# A Minibinder for a Tail Assembly Chaperone Protein, Edit by Edit

The target is a tail assembly chaperone protein, shown here as a sequence that may be only one domain of it.

Target sequence: MREAKTITLQDGERKFTFSIKPMSALKAERWLIRAAFALGGGLSSLTKDADATEIVKALSSVDYDKVAPLWDELLSCCEIVQGGATIPVDADTLDGKIDYPTTVFLLKAAAVQANFGFFGKGGFSHFLSTMRGVLTS

Starting binder sequence: DEEEKEKKIAEALIEFIEDSIEEMGDEYSEDFVEFLKEAKEVLKDLKDEGGDLDEAFEKMVEISKEHPNEENMLNIVLFLLFVYMFIKAKNR

Here is the predicted structure of the unmutated complex.
């Protein structure tokens, strides 16, 4: 089983610690394929024939309803850690506890990293901190 | 202003690519590392000469066509997804 990952994100002046349990390997692969199609990237055999204009057009015309479930699945991997207990992340807990939309966005990015592990931990953490500053400025 | 914010995002992405190659280069295929280096050069051109991130993203998509290996393609898609998230979701 893939181990849960922990991250602390700043929400204004408060900090929240999240535990992110990766999806199963099969579910994560299916998620990635669905994300590639939703964003118009497609897999190598499909996208090799498409030019950049068609891919950008597909990304620009992506139905939000197709993308929203993908983000919801990532958020469902997350729990808020408080005092040795965990609280599920869902719309109600986010609305009740998190003040800034950038915190939710960065949690989604952290969930991608936890599930797929593409980037180094140090570089990823630095990038999230830098982007929080840019996005909230 | 808008141009300065896009420049700061490009700078952050360049540093992220450099950190990723340094920390994960032995884990990545040589072909994916080459893609990342090419993507970094697109971002450097934007930072140095001006332009917008949407154009940079389009150039990165064009570059990805030169990296057709299926294993690399999934990594490239995830990287492009990541860049797309920050380009589109950061808009005011």
């Amino acid at each position: 089983m893939r181990e849960a990952k922990t991250i602390t994100l700043q929400d204004g002046e408060r900090k929240f610690t999240f535990s992110i349990k990766p999806m199963s390997a099969l579910k994560a692969e299916r998620w990635l394929i669905r994300a590639a199609f939703a964003l118009g990237g497609g897999l190598s055999s499909l996208t090799k024939d498409a030019d950049a204009t068609e891919i950008v057009k597909a990304l620009s015309s992506v139905d939000y309803d197709k993308v929203a479930p993908l983000w919801d699945e990532l958020l469902s991997c997350c729990e808020i850690v408080q005092g040795g207990a965990t609280i599920p992340v869902d719309a109600d807990t986010l609305d009740g506890k998190i003040d800034y939309p950038t915190t939710v966005f960065l949690l989604k990015a952290a969930a991608v990293q936890a599930n797929f592990g593409f980037f180094g931990k140090g570089g990823f953490s630095h990038f999230l901190s830098t982007m929080r500053g840019v996005l909230t400025s | 202003d808008e141009e300065e914010k896009e420049k700061k995002i490009a700078e952050a992405l360049i540093e992220f690519i450099e950190d990723s190659i340094e920390e994960m280069g032995d884990e990545y295929s040589e072909d994916f590392v080459e893609f990342l280096k090419e993507a970094k050069e697109v971002l450097k051109d934007l930072k140095d000469e001006g332009g917008d991130l949407d154009e940079a993203f389009e150039k990165m998509v064009e570059i990805s066509k030169e990296h057709p290996n299926e294993e690399n393609m999934l990594n490239i898609v995830l990287f492009l997804l990541f860049v797309y998230m920050f380009i589109k979701a950061k808009n005011r």

Both the structures and the rankings described below were computed, not measured, so whether any of these designs really binds is unknown.

1. The first round made two edits in helix 1 of the binder, L13->F and M24->E. Together they ranked higher than the starting design, a plain predicted gain, and both were carried forward into a new parent sequence. In the start, L13 lay against the target's F127, while M24 rested on the target's F119 and G120. After the edits, F13 still covered F127 and also reached the target's M131. E24 formed H-bonds to the backbone of the target's G120, K121 and G122, and its side chain lay against G120 and K121. A likely reason is that a larger aromatic ring suited the greasy F127 and M131, while an acidic side chain suited a stretch that offered polar backbone and a lysine. The round could not say how much each edit contributed.

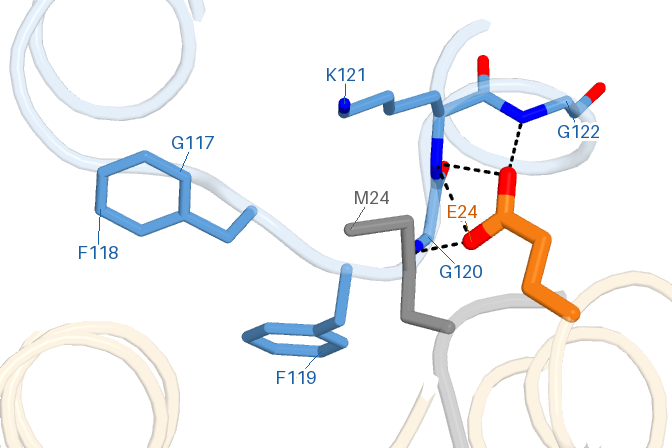
M24->E beside the target's G120, K121 and G122, with the old side chain in gray, the new one in orange and the target's residues in blue. Throughout, dashed lines are the polar contacts of just the one model drawn; the text counts only contacts that most of the models share.

2. The next round changed a single residue, F13->R, in the middle of helix 1. It ranked far lower than the parent sequence, a large predicted loss, and the parent stayed as it was. In the parent, F13 sat against the target's F127 and M131, both hydrophobic. With arginine there, the prediction no longer gave a placement of the binder that could be trusted, so no new contacts can be described. The probable cause is charge: arginine carries a positive charge that gains nothing from a phenylalanine and a methionine, and burying it there would be costly. Because this edit was made alone, the loss belongs to it.

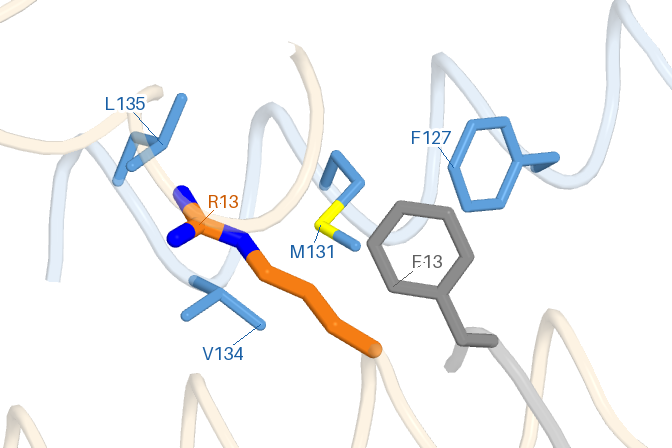
F13->R laid onto the earlier design's pose, near the target's F127, M131, V134 and L135.

3. F16->I in helix 1 was paired with M85->V in helix 4. The variant ranked lower than the parent sequence, and neither edit was kept. F16 had touched the target's F119, G120, G123, F124 and F127; I16 kept F119, G123 and F127 but lost G120 and F124. M85 had lain against W71, F105, K108 and A109 of the target, and V85 kept only F105. Nearby, S20 and E23 picked up new contacts, while E24 lost its H-bonds to the backbone of G120 and K121. Both replacements were smaller than the residues they displaced, and the predicted loss may reflect that lost coverage. Which edit mattered more was not resolved.

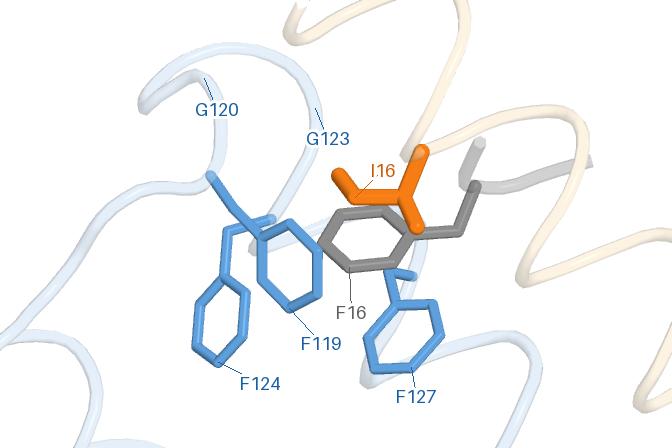
F16->I facing the target's F119, G120, G123, F124 and F127.

4. K65->R swapped one long, positively charged side chain for another in helix 3. The variant ranked level with the parent sequence, so the parent was left unchanged. K65 had rested on the target's T53, with the target's K57, a like charge, close by. R65 gave up the contact with T53 and remained near K57. Elsewhere, the binder's L81 gained a contact with the target's L59, and L74 lost one with F118. Since the edit preserved both length and charge, a flat result was unsurprising, and it suggested that touching T53 was not in itself essential.

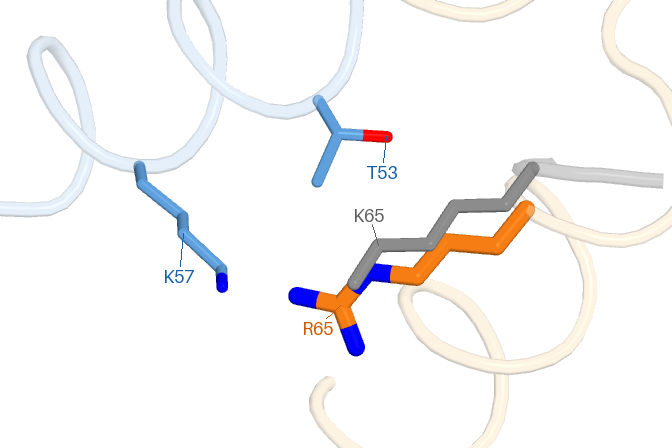
K65->R near the target's T53 and K57.

5. This round combined F32->L in helix 2 with M85->F in helix 4. The pair ranked lower than the parent sequence and was set aside. F32 had lain against the target's F119, and L32 made no lasting contact with the target at all. At position 85, phenylalanine held on to W71, F105 and A109 but lost K108. S20 gained contacts at F119 and G120, whereas E24 lost its H-bond to the backbone of G122. The shorter, non-aromatic L32 may have been unable to replace the ring against F119, but the two edits were not separated. Position 85 had now been part of a lower-ranked pair with both a smaller and a bulkier side chain.

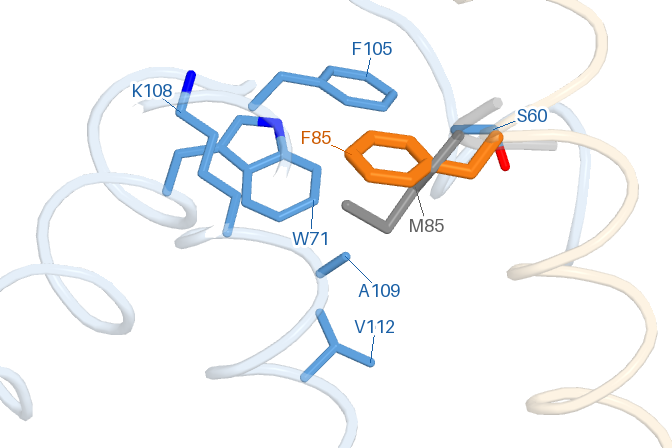
M85->F among the target's S60, W71, F105, K108, A109 and V112.

6. Two helix 1 edits came next: K5->R, near the start of the helix, and S20->E, further along it. The result was a large predicted loss, and the parent sequence stood. In the parent, both residues sat at the margin of the interface. K5 made only slight contact with the target's V134 and L135, and S20 only slight contact with F119 and G120. The variant gave no dependable placement, so there were no new contacts to compare. K5->R kept the positive charge, while S20->E put a larger, negatively charged side chain where a small one had been, which makes S20->E the more drastic change. That is only a suspicion, as the contacts do not explain the collapse.

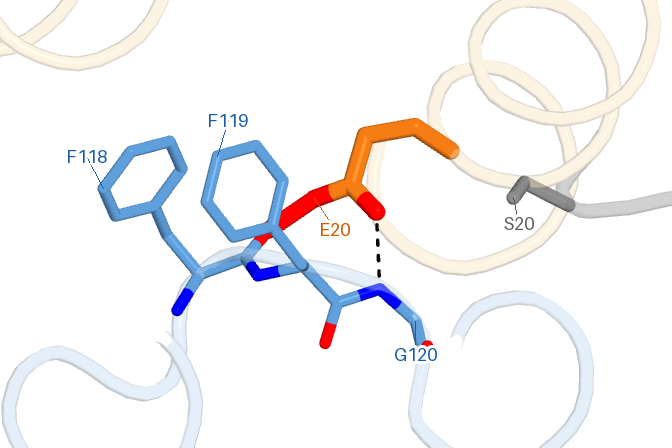
S20->E close to the target's F118, F119 and G120.

7. L80->I and Y84->L both fell in helix 4. Their variant ranked about the same as the parent sequence, which was retained. L80 had lain against the target's V56, and I80 lost that contact. Y84 had covered L59 and S60 and made an H-bond to the backbone of V62; L84 could touch only L59, since leucine has no polar group with which to form such a bond. E23, in helix 1, gained a contact with G122. The level result suggested that these contacts at the edge of helix 4 counted for little in the ranking, although the two edits could also have offset each other.

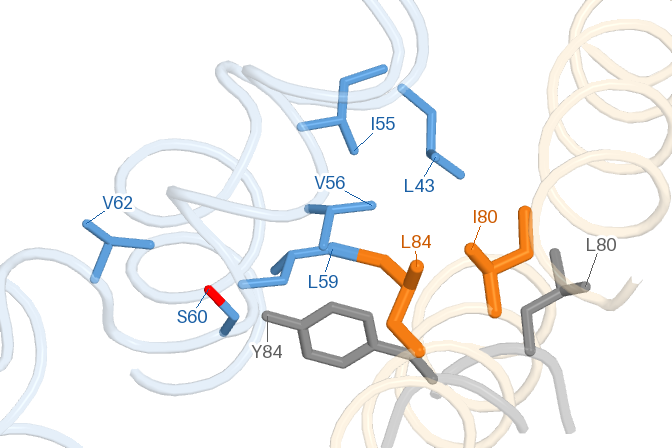
Y84->L and L80->I alongside the target's L43, I55, V56, L59, S60 and V62.

8. K65->H in helix 3 was tried together with N75->Y in helix 4. The variant ranked far lower, and the parent sequence was kept. K65 had sat against the target's T53, and N75 against the target's F118. Neither replacement could be placed with confidence, so their contacts remained unknown. Histidine is shorter than lysine and often uncharged, while tyrosine is much bulkier than asparagine. Either change could have been the harmful one, and nothing in this round told them apart. It did contrast with K65->R, which had kept a long, charged side chain at position 65 without a change in rank.

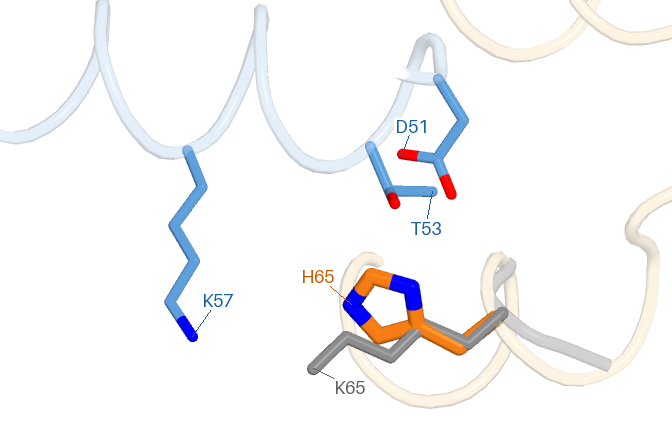
K65->H laid onto the earlier design's pose, near the target's D51, T53 and K57.

9. N75->S was made alone in helix 4. It ranked higher than the parent sequence, a plain predicted gain, and S75 became part of the new parent. N75 had rested on the target's F118. S75 made only slight contact with F118 and F119, so the improvement came with less contact, not more. The contacts therefore do not explain the result. One possibility is that a smaller side chain sat more comfortably beside these two aromatic residues. The general lesson is that filling space is not always favored, even next to a hydrophobic surface.

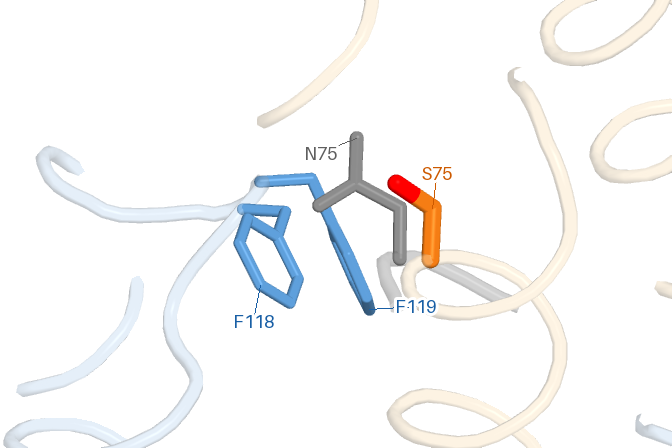
N75->S beside the target's F118 and F119.

10. Near the end of helix 4, K90->V replaced a charged residue with a hydrophobic one. The variant ranked lower, a predicted loss, and the parent sequence was unchanged. Position 90 had only a slight contact with the target's L135, and that was equally true of lysine and valine. Other shifts were small: K5 gained an H-bond to the backbone of S137, and M85 lost its contact with V112. Valine might have been expected to suit a leucine, but it gained no firmer hold there. The contacts offer no clear reason for the loss, though the edit did remove a positive charge.

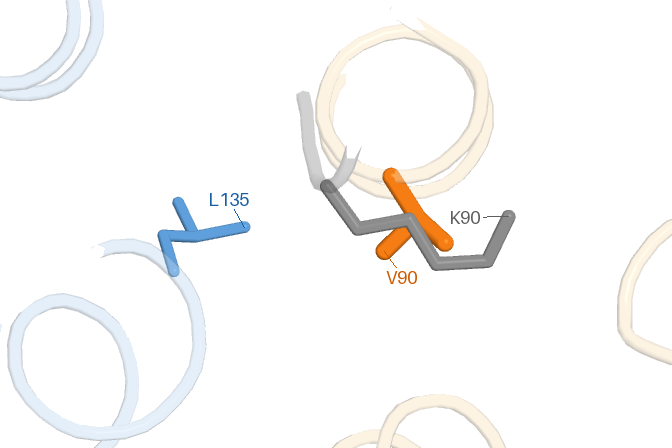
K90->V near the target's L135.

11. S75->I and F86->T, both in helix 4, were tested together. They ranked far lower than the parent sequence and were dropped. S75 had been in slight contact with the target's F118 and F119, and I75 was in slight contact with L32 instead. F86 had been buried among F105, L106, A109, F127, M131 and L135 of the target; T86 lay against Y64. The binder had also settled in a different pose, so the old and new contacts are not a like-for-like comparison. Threonine is smaller, more polar and lacks an aromatic ring, so it was probably a poor stand-in for F86 in that hydrophobic cluster. The share due to S75->I was not isolated.

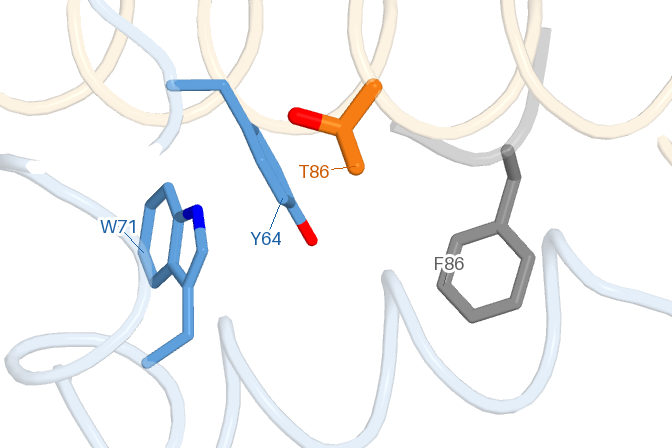
F86->T near the target's Y64 and W71, with the old binder laid onto the new pose.

12. L78->I and A89->E also both lay in helix 4. The pair ranked higher than the parent sequence, and both edits were carried forward. L78 had touched the target's F116, G117 and F119, and I78 kept the two phenylalanines while losing G117. Position 89 lay against F105 and L135 before and after the change, with alanine and with glutamate alike. Elsewhere, V77 gained a contact with I55, and Y84 lost its H-bond to the backbone of L59. These modest shifts do not account for the predicted gain, and the credit cannot be divided between the edits. What can be said is that a charged side chain was compatible with position 89.

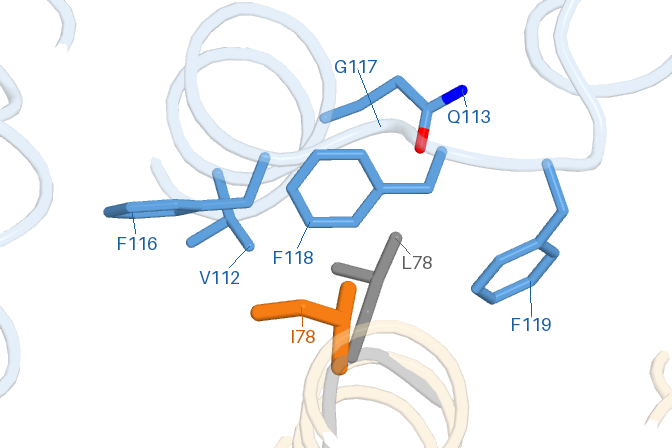
L78->I facing the target's V112, Q113, F116, G117, F118 and F119.

13. K8->M in helix 1 was joined by E62->Q in helix 3. The variant ranked on a par with the parent sequence, which remained in place. K8 had lain against the target's V134, and M8 did the same. E62 had no lasting contact with the target, and neither did Q62. The one other change was a new contact between F82 and the target's F119. Both edits removed a charge, but neither altered that residue's own contacts, which fits the flat outcome.

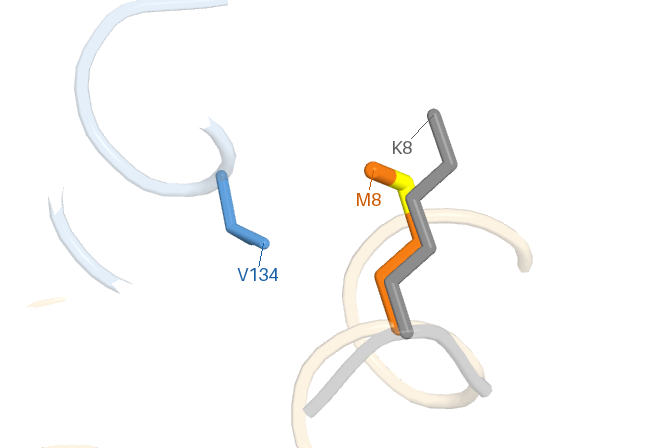
K8->M against the target's V134.

14. K8->M returned, this time with F82->L in helix 4. The variant ranked far lower, and the parent sequence was retained. M8 again kept its contact with the target's V134. F82 had lain against A109, V112, Q113 and F124, whereas L82 touched F119 instead. Among the side effects, E24 lost its H-bonds to the backbone of G120 and K121, and F16 lost G120. Because K8->M had already appeared in a pair that held its rank, F82->L was the likelier source of the loss. Leucine is smaller than phenylalanine and has no ring, so it probably filled this site less well.

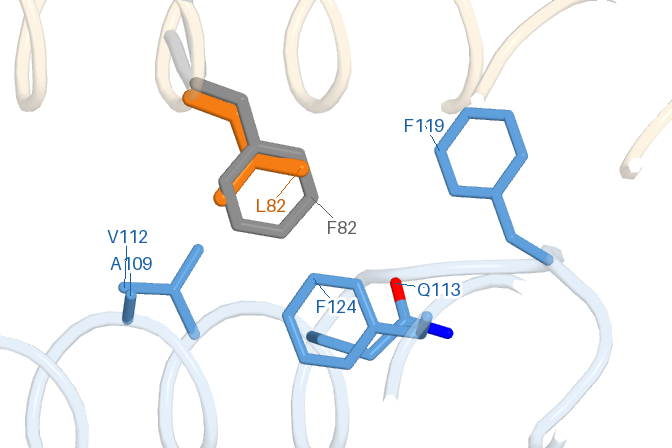
F82->L near the target's A109, V112, Q113, F119 and F124.

15. In this round K65->A, in helix 3, was combined with I76->M, in helix 4. The variant ranked lower than the parent sequence and was not adopted. K65 had rested on the target's T53, and A65 could make only slight contact with it. Position 76 had no lasting contact with the target in either form. E24 lost its H-bonds to the backbone of G120 and K121, while E15, S20 and E23 gained contacts nearby. Alanine has neither the length nor the charge of lysine, which may explain the predicted loss, but I76->M could not be excluded as a contributor.

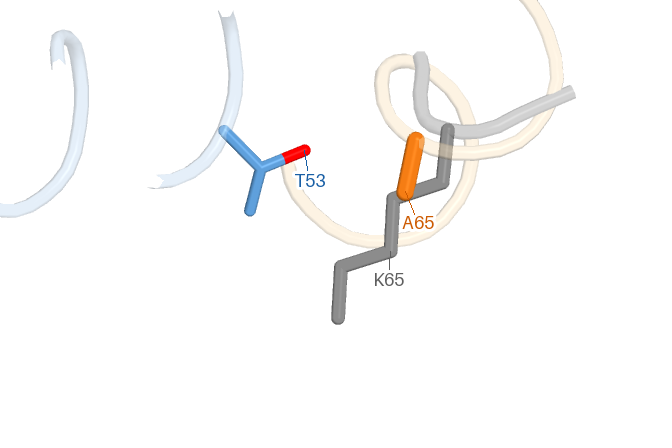
K65->A near the target's T53, from the round that also carried I76->M.

16. F13->L in helix 1 and F86->L in helix 4 replaced two phenylalanines at once. This brought a large predicted loss, and the parent sequence stayed. F13 had covered the target's F127 and M131, while F86 had been surrounded by F105, L106, A109, F127, M131 and L135. With leucine at both positions, no placement was reliable enough to interpret. Both aromatic rings served the same hydrophobic region of the target, so their joint removal may have weakened it from two sides. The starting design had carried L13 and still gave a usable pose, but its other residues differed, so the round did not settle which edit did the damage.

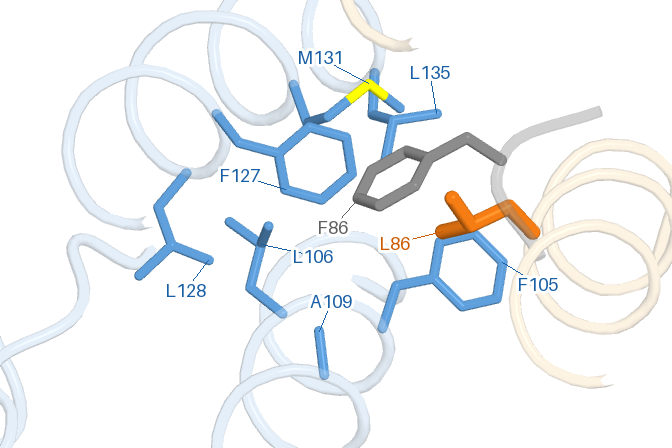
F86->L among the target's F105, L106, A109, F127, L128, M131 and L135.

17. K65->A was then made on its own. It ranked lower than the parent sequence, and K65 was kept. Once more, alanine was left with only slight contact with the target's T53. S75, F82 and K88 gained contacts with F118, F119 and Y64 respectively, but E24 lost its H-bond to the backbone of G122. With no second edit present, the loss could be assigned to K65->A. Since K65->R had held its rank without touching T53, the more consistent explanation is that position 65 favored a long, positively charged side chain, whatever its exact contact.

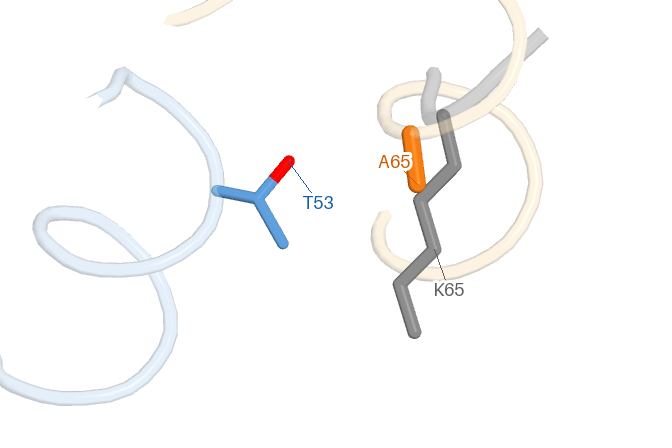
K65->A, made alone, near the target's T53.

18. F79->I and E89->I placed two isoleucines in helix 4. The variant ranked far lower, and the parent sequence was left as it was. F79 had lain against the target's F119, and E89 against F105 and L135. Neither isoleucine could be positioned with confidence, so the new contacts are unknown. One edit removed an aromatic ring and the other a negative charge, and either loss might have mattered. On paper, isoleucine should suit F105 and L135, yet a hydrophobic match at one position does not ensure a well-predicted complex.

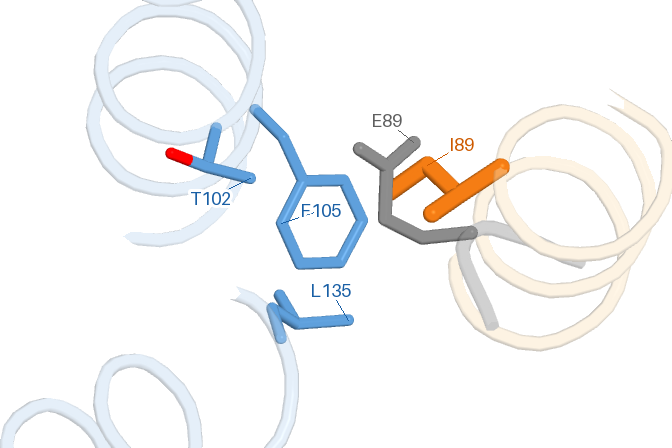
E89->I near the target's T102, F105 and L135.

19. E58->D in helix 3 was paired with F79->L in helix 4. The variant ranked about the same as the parent sequence, so neither edit was taken up. E58 had made slight contact with the target's K57, and the shorter D58 made none that lasted. L79 still lay against the target's F119, as F79 had. The negative charge at position 58 and the hydrophobic character at position 79 were both preserved, which probably explains the level result. An aromatic ring at position 79 therefore did not appear to be essential.

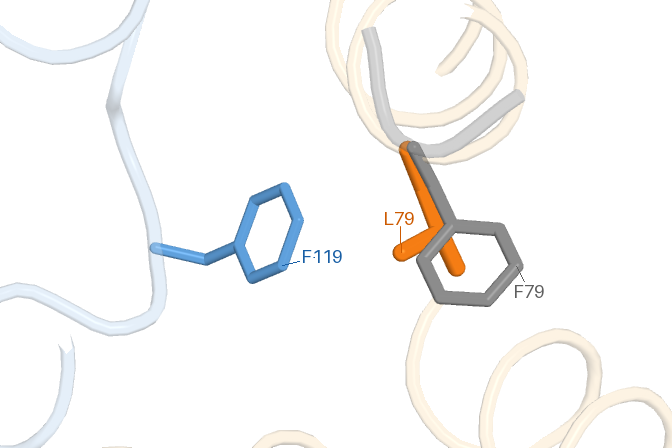
F79->L against the target's F119.

The best design overall was the parent sequence established by L78->I and A89->E. It also carried L13->F, M24->E and N75->S, and it ranked far higher than the start, a large predicted gain.

Best binder sequence: DEEEKEKKIAEAFIEFIEDSIEEEGDEYSEDFVEFLKEAKEVLKDLKDEGGDLDEAFEKMVEISKEHPNEENMLSIVIFLLFVYMFIKEKNR

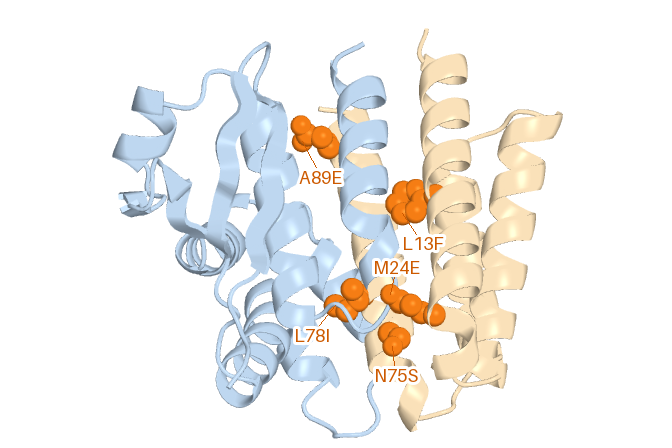
The whole final complex, with the target in pale blue, the binder in pale orange and the side chains that differ from the start shown as orange spheres.

What this target wanted from a binder, as far as the predictions go, was a hydrophobic core with a polar edge. The core was carried by F13, F16, F82, M85 and F86 of the binder, set against target residues such as F105, A109, F124, F127 and M131. Large hydrophobic side chains were favored there. Arginine at position 13 was clearly disfavored, and F82->L was the likely cause of a large loss. The evidence for F16, M85 and F86 came only from paired edits, so it is weaker.

At the edge, the predictions favored an acidic residue at position 24, where E24 bonded to the backbone of the target's G120, K121 and G122, although it arrived together with F13. Position 65 favored a long, positive side chain: arginine matched lysine, and alanine fell short. Lysine was also favored over valine at position 90. Beside the target's F118 and F119, serine at position 75 was favored over asparagine, while tyrosine and isoleucine appeared there only in pairs that ranked far lower. I78 and E89 were favored as a pair.

Some positions looked more forgiving. Methionine at position 8 and leucine at position 79 each appeared in a pair that held its rank, as did the joint change at positions 80 and 84. The predictions advised against placing a positive charge on the F127 and M131 surface, trimming the large core side chains, or assuming that more contact always means a better rank.